# Reshaping an antibody against a bacterial DUF4440 protein

The surface this antibody covered on its target, a bacterial DUF4440 domain-containing protein, ran from a helix across neighboring strands and loops. It mixed aromatic side chains with charged and polar ones. The binder was an Fv, made of the variable domains VH and VL. All the structures and effects described here were predicted by a model, and none was tested in an experiment.

Target sequence: MPKGRIRRWYTALALALAGCAGAPTPDAPFEETLAAHIQAIQNRDLAALEATITADDELVLIFPGGQRTTTREEYLAFHREWFASDTWTMSFERVGVIEGRDFAVAMVRTLYEDVQDGVPVQSRSWLTLTFRNENGRWALFHDQNTRIP

Starting antibody: VH: EVQLQESGPSLVKPSQTLSLTCSVTGDSVTSEFWSWIRKFPGNKLEYMGYIHFYGSTFYHPSLKSRISITRDTSKNQYYLQLNSVTTEDTATYYCASNMGEVWGAGTTVTVSS VL: DIVLTQSPATLSVTPGDSVSLSCRASQSVERYLHWYQQKSHESPRLLIKYASTLESGIPSRFSGSGSGTDFTLSINSVETEDFGMYFCQQLYSVPKTFGGGTKLEIK

A model of the two together, with the target as the first chain:
Amino acid sequence: MPKGRIRRWYTALALALAGCAGAPTPDAPFEETLAAHIQAIQNRDLAALEATITADDELVLIFPGGQRTTTREEYLAFHREWFASDTWTMSFERVGVIEGRDFAVAMVRTLYEDVQDGVPVQSRSWLTLTFRNENGRWALFHDQNTRIP
Amino acid sequence: EVQLQESGPSLVKPSQTLSLTCSVTGDSVTSEFWSWIRKFPGNKLEYMGYIHFYGSTFYHPSLKSRISITRDTSKNQYYLQLNSVTTEDTATYYCASNMGEVWGAGTTVTVSS
Amino acid sequence: DIVLTQSPATLSVTPGDSVSLSCRASQSVERYLHWYQQKSHESPRLLIKYASTLESGIPSRFSGSGSGTDFTLSINSVETEDFGMYFCQQLYSVPKTFGGGTKLEIK
């Protein structure tokens, strides 16, 4: 199944050569997948989140300080632990979307809110989410967070 | 490179509060997930909790009533506070990056009268 | 809580031997299992991430395998600096938990 994951960047085209025409159209509009991804975070719903990410091993997550993780497994482990806390909320404002046939990029402004030992905590970030068309399904493969001071 | 260093008392009396500091160099305390782990006599490791880069915390359920993890961004430090200690809290305490890539040297804390 | 059982508790070997250390989980953790080394008077050092991925800077004589409930750390041709404690850790379910450790010692 996986043949060279990087070479498979556009493997959603795998059905075209045996007499099939073109790449498959995604099953849902990108805006629906983006909303599902955001709502999964707001609801701390790991299963729903997993449905919107790449099936490949590689998935890049960049933290505000510049450290990064590079695998689907790391991405899910991180969110599984984070979602176990129920004291925080996250608000999302979509700032822009660039949608092509095979790739889509969303720019989102986030507001994170929590109460830590009785003290309010707030943090704002730019969130850039990059999805690709994986055989008819929009799937996240790159997630970058940049802190807004 | 990222370096972590624990500091604090080596002896704490029962019923008192254990307070430890982790000093972070080579990275910002607000840029990562930072955790506390302890090793009991007999080589048993326990994950205690972490502080998120957003400032939220997660705690091991067995400790949730007694533990606090906080940070000070101006000093680039994060802290462990463990209330109402008993001799069962005697351990070596480590600060670490939450995914385990970087660990401090550890500090041994004995809880004894 | 997911219990990780490491075996053997102690493994005595001569430098140059090849060894395998076992970690068994009480329920599936998929591939969300790390291996650490802790030498005497040192802090833990991450060796293997996610069952089989070698951490940067770790010698290639270390390798990991397994998924689900059964995991193995292998050391091909043990060197004198390899003696010490080895711990597995699961990060599939909160709270994250560690195994009880295997002591690798010189015969």

Numbering runs sequentially along each chain. Antibody residues are marked VH or VL, and unmarked residues belong to the target. Each mutant was made from the best design so far and compared with it.

## Mutant 1: K to R at VL position 96

Swapping K to R at position 96 of VL was predicted to diminish binding. The lysine, in CDR-L3, had rested against E81 on the target's helix and formed a salt bridge with it. Arginine kept the charge, but the model could no longer place the antibody reliably. Its broader tip may have fitted poorly, and the lysine stayed.

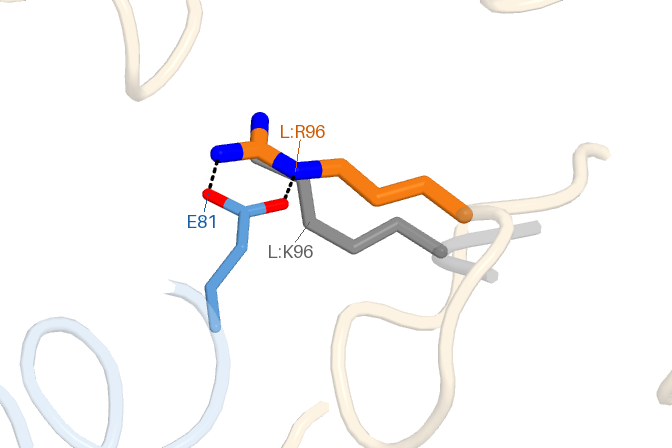
K to R at VL position 96 beside E81, with the old side chain in gray, the new one in orange and the target in blue. In every panel, a dashed line is a polar contact in that particular model; the discussion ignores those that don't recur across predictions.

## Mutant 2: Y to L at VH position 59

Changing Y to L at position 59 of VH was predicted to be harmless, though no improvement. This CDR-H2 tyrosine had only grazed Q116 and D117, and leucine made no lasting contact. The position probably contributed little, and the swap was not kept.

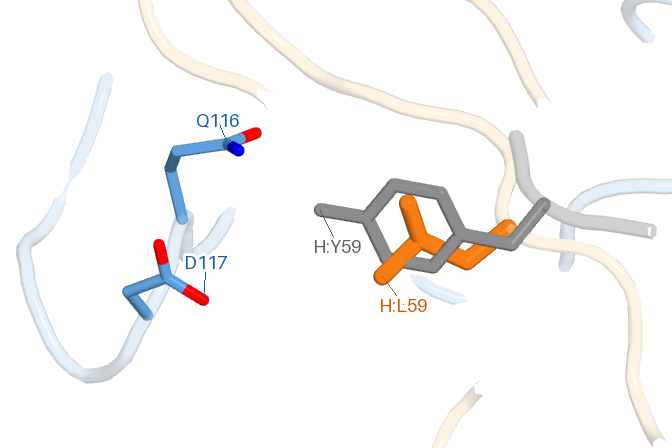
Y to L at VH position 59, with the target's Q116 and D117.

## Mutant 3: Y to D at VH position 54, F to Y at VH position 58

With Y to D at position 54 and F to Y at position 58, both in CDR-H2, predicted affinity fell. VH Y54 had nestled against W82, M90 and Y112, while VH F58 had touched A84. The mutant had no dependable binding geometry. A small charged group seemed a poor match for the tyrosine's greasy surroundings, but either swap could have contributed, and both were dropped.

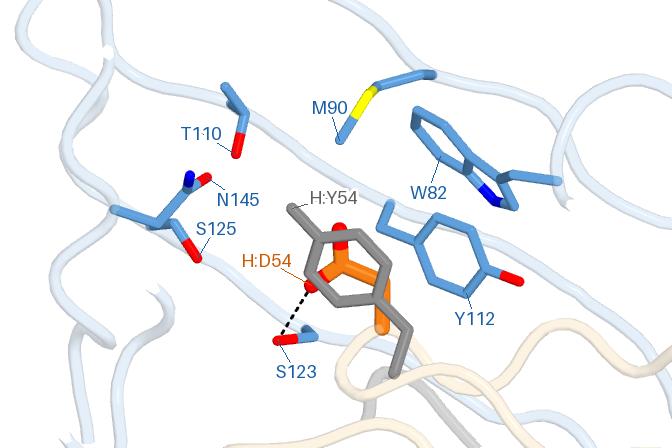
Y to D at VH position 54, with target residues including W82, M90 and Y112.

## Mutant 4: F to L at VH position 53, Y to M at VH position 54

Pairing F to L at position 53 with Y to M at position 54 made the antibody much less likely to bind, by the model. VH F53 had lain against F63, P64 and F78, next to the patch covered by VH Y54. With both rings gone, no convincing complex emerged. The replacements were hydrophobic, which suggested that shape mattered too. Neither was kept.

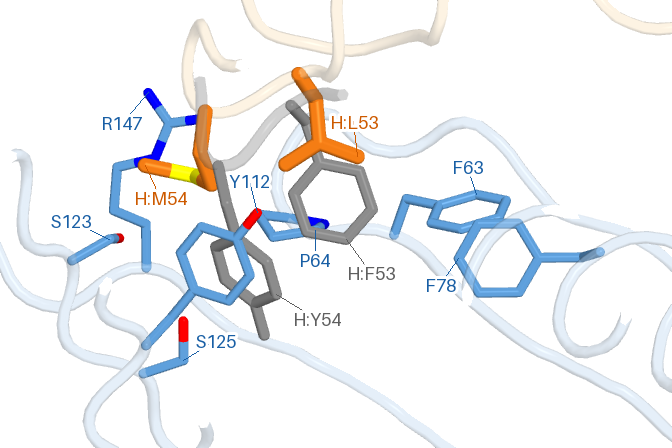
F to L at VH position 53 and Y to M at VH position 54, with target residues including F63, P64, F78 and Y112.

## Mutant 5: Y to R at VH position 50

Predicted affinity held about level after Y to R at position 50 in CDR-H2. Arginine kept the tyrosine's contact with E81 and added a salt bridge. Elsewhere, hydrogen bonds to R147 and Q67 disappeared, and VH Y54 traded W82 for P64. The gains and losses may have cancelled, and the starting design remained the best so far.

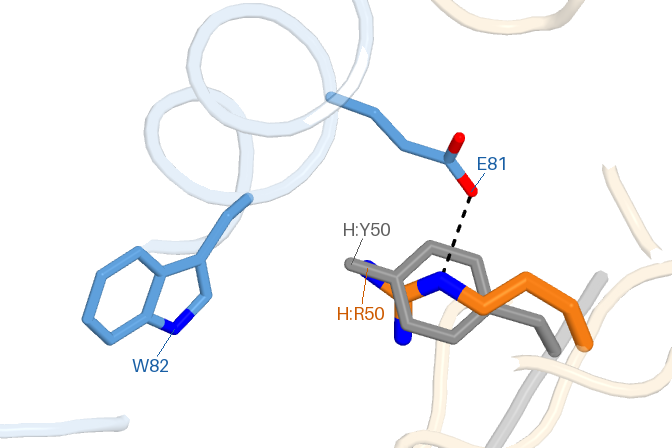
Y to R at VH position 50, with the target's E81 and W82.

## Mutant 6: H to N at VH position 52, Y to D at VH position 54

Together, H to N at position 52 and Y to D at position 54 were predicted to diminish binding sharply. VH H52 had leaned on W82 and hydrogen-bonded to it, and VH Y54 had touched the same tryptophan. The model found no trustworthy arrangement for the mutant, perhaps because small polar groups could not cover that large ring. The pair was discarded.

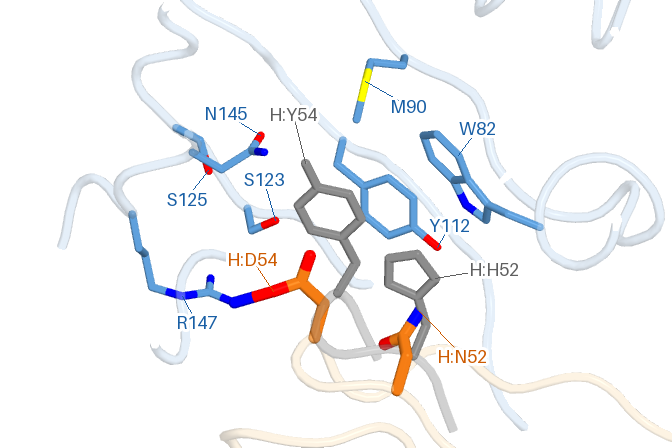
H to N at VH position 52 and Y to D at VH position 54, with target residues including W82, M90 and Y112.

## Mutant 7: H to F at VH position 52, T to K at VH position 57

Combining H to F at position 52 with T to K at position 57 was predicted to boost binding greatly. Phenylalanine gave up the histidine's hydrogen bond to W82 but spread across F78, E81 and W82. Lysine replaced the threonine's hydrogen bond to Q116 with a salt bridge to D117.

The antibody also settled differently, bringing VH F53 against W82 and taking VH E32 away from Q67. Better aromatic burial and the new charge pair were both plausible causes, and their shares could not be separated. This became the best design so far.

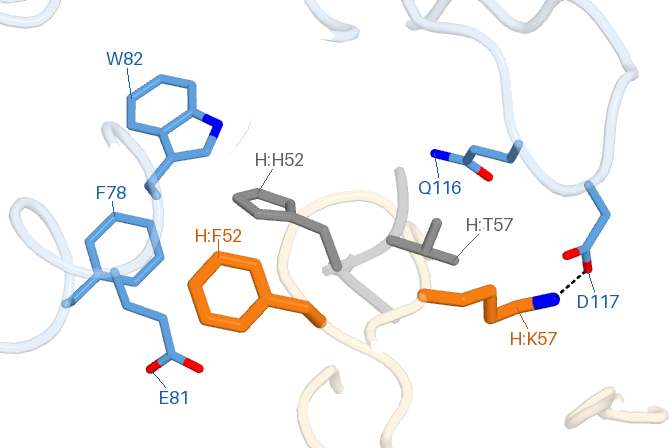
H to F at VH position 52 and T to K at VH position 57, with the target's F78, E81, W82, Q116 and D117.

## Mutant 8: Y to D at VH position 54

On its own, Y to D at position 54 caused a steep fall in predicted affinity. The tyrosine had by now been touching P64, M90, Y112 and S123 and hydrogen-bonding to S125. Aspartate retained only the Y112 contact and a backbone hydrogen bond to Q116. It was probably too short to fill the site and costly to bury, so tyrosine stayed.

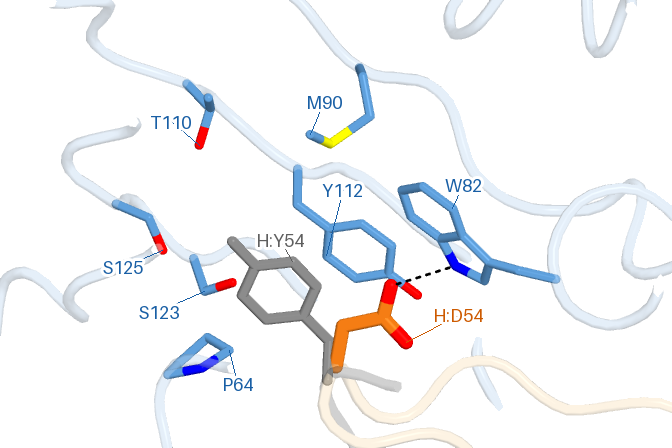
Y to D at VH position 54, with target residues including P64, M90, Y112, S123 and S125.

## Mutant 9: F to M at VH position 33

Swapping F to M at position 33, in CDR-H1, was predicted to be helpful. The phenylalanine had touched F63, Q67 and F78. Methionine held on to the aromatic partners, while VH D27 and VH E32 took up contact with Q67 and VH F52 reached Y112. Some contacts with E81 and W82 were lost. A flexible chain may have let the neighboring residues seat better, and the swap joined the best design so far.

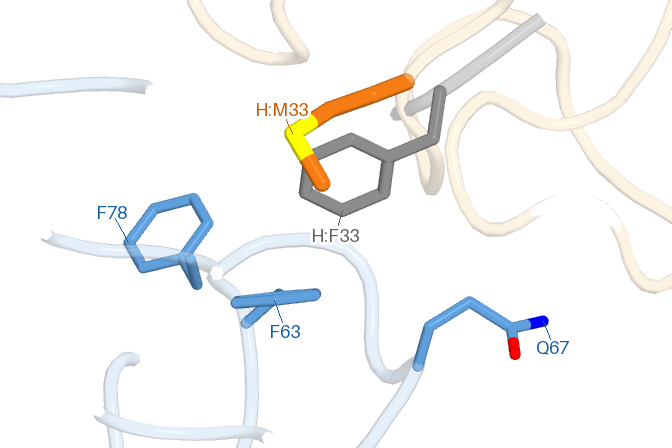
F to M at VH position 33, with the target's F63, Q67 and F78.

## Mutant 10: N to Y at VH position 98, R to I at VL position 31

The mutant with N to Y at position 98 of VH and R to I at position 31 of VL was less likely to bind, by the model. In CDR-H3, tyrosine preserved the asparagine's hydrogen bond to E81 and added packing against F78 and E81. In CDR-L1, isoleucine still touched E73 but could not form the arginine's salt bridge. That loss may have outweighed the added packing, or the tyrosine may have crowded the site. Both swaps were left behind.

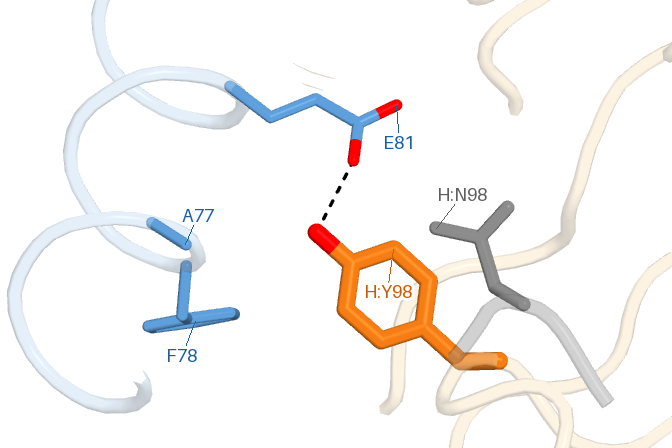
N to Y at VH position 98, with the target's A77, F78 and E81.

## Mutant 11: F to L at VH position 58

Changing F to L at position 58 was predicted to be very harmful. Phenylalanine had rested on S85, and leucine touched both A84 and S85, so the local contacts did not explain the drop. Nearby, VH F52 lost Y112, and hydrogen bonds to R147 and D114 vanished, although VH Y54 gained contacts. The ring may have helped position CDR-H2, and it was retained.

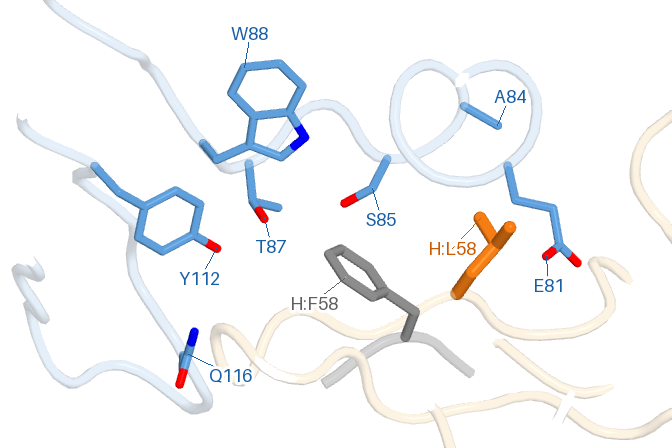
F to L at VH position 58, with target residues including A84, S85 and W88.

## Mutant 12: Y to W at VH position 54, K to T at VH position 57

Predicted affinity fell with Y to W at position 54 and K to T at position 57, the latter restoring the starting residue. Where tyrosine had touched P64, Y112 and S123, tryptophan met F63, F78, W82 and Y112. Threonine lost the lysine's backbone hydrogen bond to Q116 and only brushed S85. The antibody shifted, breaking hydrogen bonds from VH D27 to Q67 and from VH T30 to R147 while forming others. Either the larger ring or the missing lysine could have been responsible, and neither swap was adopted.

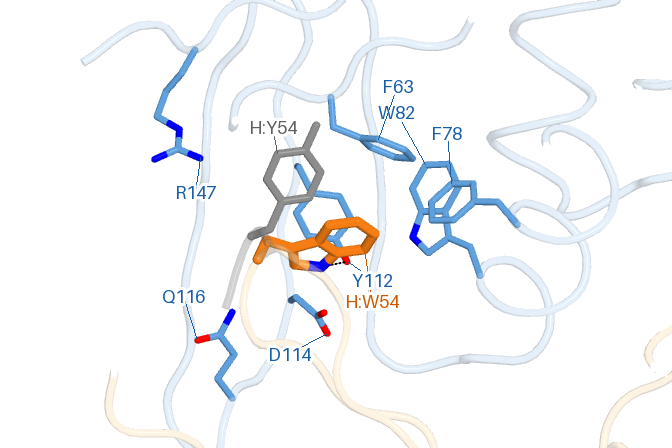
Y to W at VH position 54, with target residues including F63, F78, W82 and Y112.

## Mutant 13: E to F at VH position 32

With E to F at position 32, in CDR-H1, predicted affinity rose. Glutamate had touched only Q67, whereas phenylalanine also reached F63. Next door, VH S31 settled against P64 and made a backbone-to-backbone hydrogen bond with G65, and VH Y54 exchanged P64 for W82. A ring probably suited the edge of this hydrophobic patch better than a charge did. This became the best design so far.

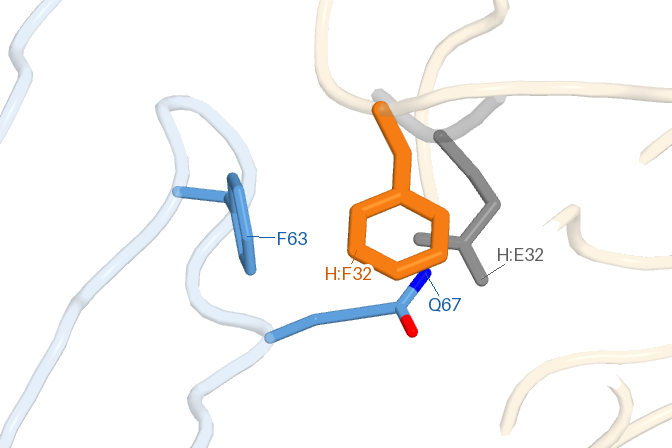
E to F at VH position 32, with the target's F63 and Q67.

## Mutant 14: F to Y at VH position 53, Y to E at VL position 92

Making F to Y at position 53 of VH alongside Y to E at position 92 of VL was predicted to diminish binding severely. The new VH tyrosine kept the contacts with F63, P64 and F78. In CDR-L3, glutamate kept a backbone hydrogen bond to R80 but lost the old tyrosine's packing and side-chain hydrogen bond, and no salt bridge appeared. VH S31 also let go of P64 and G65. Uncovering R80 or burying a hydroxyl could each have been costly, and both swaps were dropped.

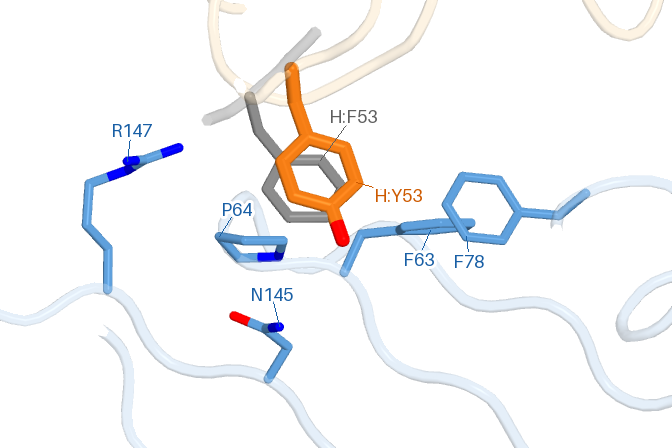
F to Y at VH position 53, with target residues including F63, P64 and F78.

## Mutant 15: M to L at VH position 33

After M to L at position 33, the antibody was far less likely to bind, by the model. Methionine had reached F63 and F78, but leucine merely skimmed E81. VH S31 lost its hold on P64 and G65, and VH F52 left Y112. Since both phenylalanine and methionine had reached the aromatic patch, leucine was probably too short. Methionine stayed.

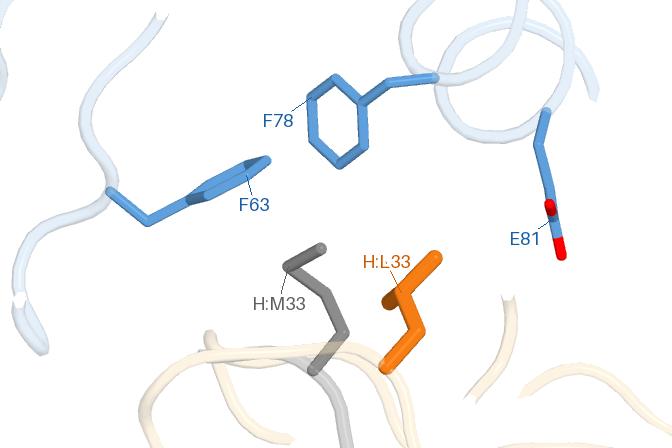
M to L at VH position 33, with the target's F63, F78 and E81.

## The final design and what the target wanted

Mutant 13 was the best overall, with a confidently modelled interface and much higher predicted affinity than the start. Its swaps were all in VH: E to F at position 32, F to M at position 33, H to F at position 52 and T to K at position 57.

Final antibody: VH: EVQLQESGPSLVKPSQTLSLTCSVTGDSVTSFMWSWIRKFPGNKLEYMGYIFFYGSKFYHPSLKSRISITRDTSKNQYYLQLNSVTTEDTATYYCASNMGEVWGAGTTVTVSS VL: DIVLTQSPATLSVTPGDSVSLSCRASQSVERYLHWYQQKSHESPRLLIKYASTLESGIPSRFSGSGSGTDFTLSINSVETEDFGMYFCQQLYSVPKTFGGGTKLEIK

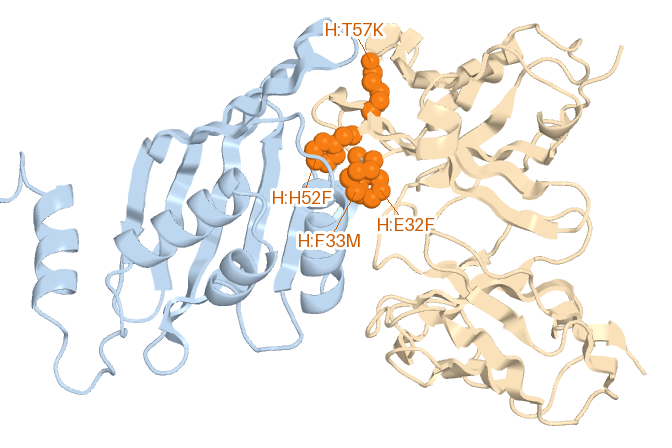
The final complex, with the target in pale blue, the antibody in pale orange and the side chains that differ from the start as orange spheres.

Above all, the predictions favored well-fitted hydrophobic cover for F63, F78, W82 and Y112. That meant phenylalanine at VH positions 32, 52 and 53, a long, flexible methionine at VH position 33, and tyrosine at VH position 54, where the hydroxyl could bond to S125 and N145. They also favored phenylalanine at VH position 58 and lysine at VH position 57, though the lysine's benefit was never isolated.

Along the helix, the preferred design matched acidic residues with basic ones: VL R31 with E73, VL K49 with E74 and VL K96 with E81. VH N98 also hydrogen-bonded to E81, and VL Y92 lay against R80. Support here was less direct, since of these only VL K96 was changed alone.

The clearest things to avoid, by the model, were aspartate at VH position 54, leucine at VH positions 33 and 58, and arginine at VL position 96. An extra salt bridge from VH position 50 brought no predicted gain. On this surface, the right charge or greasiness seemed to help only when the side chain also had the right length and shape.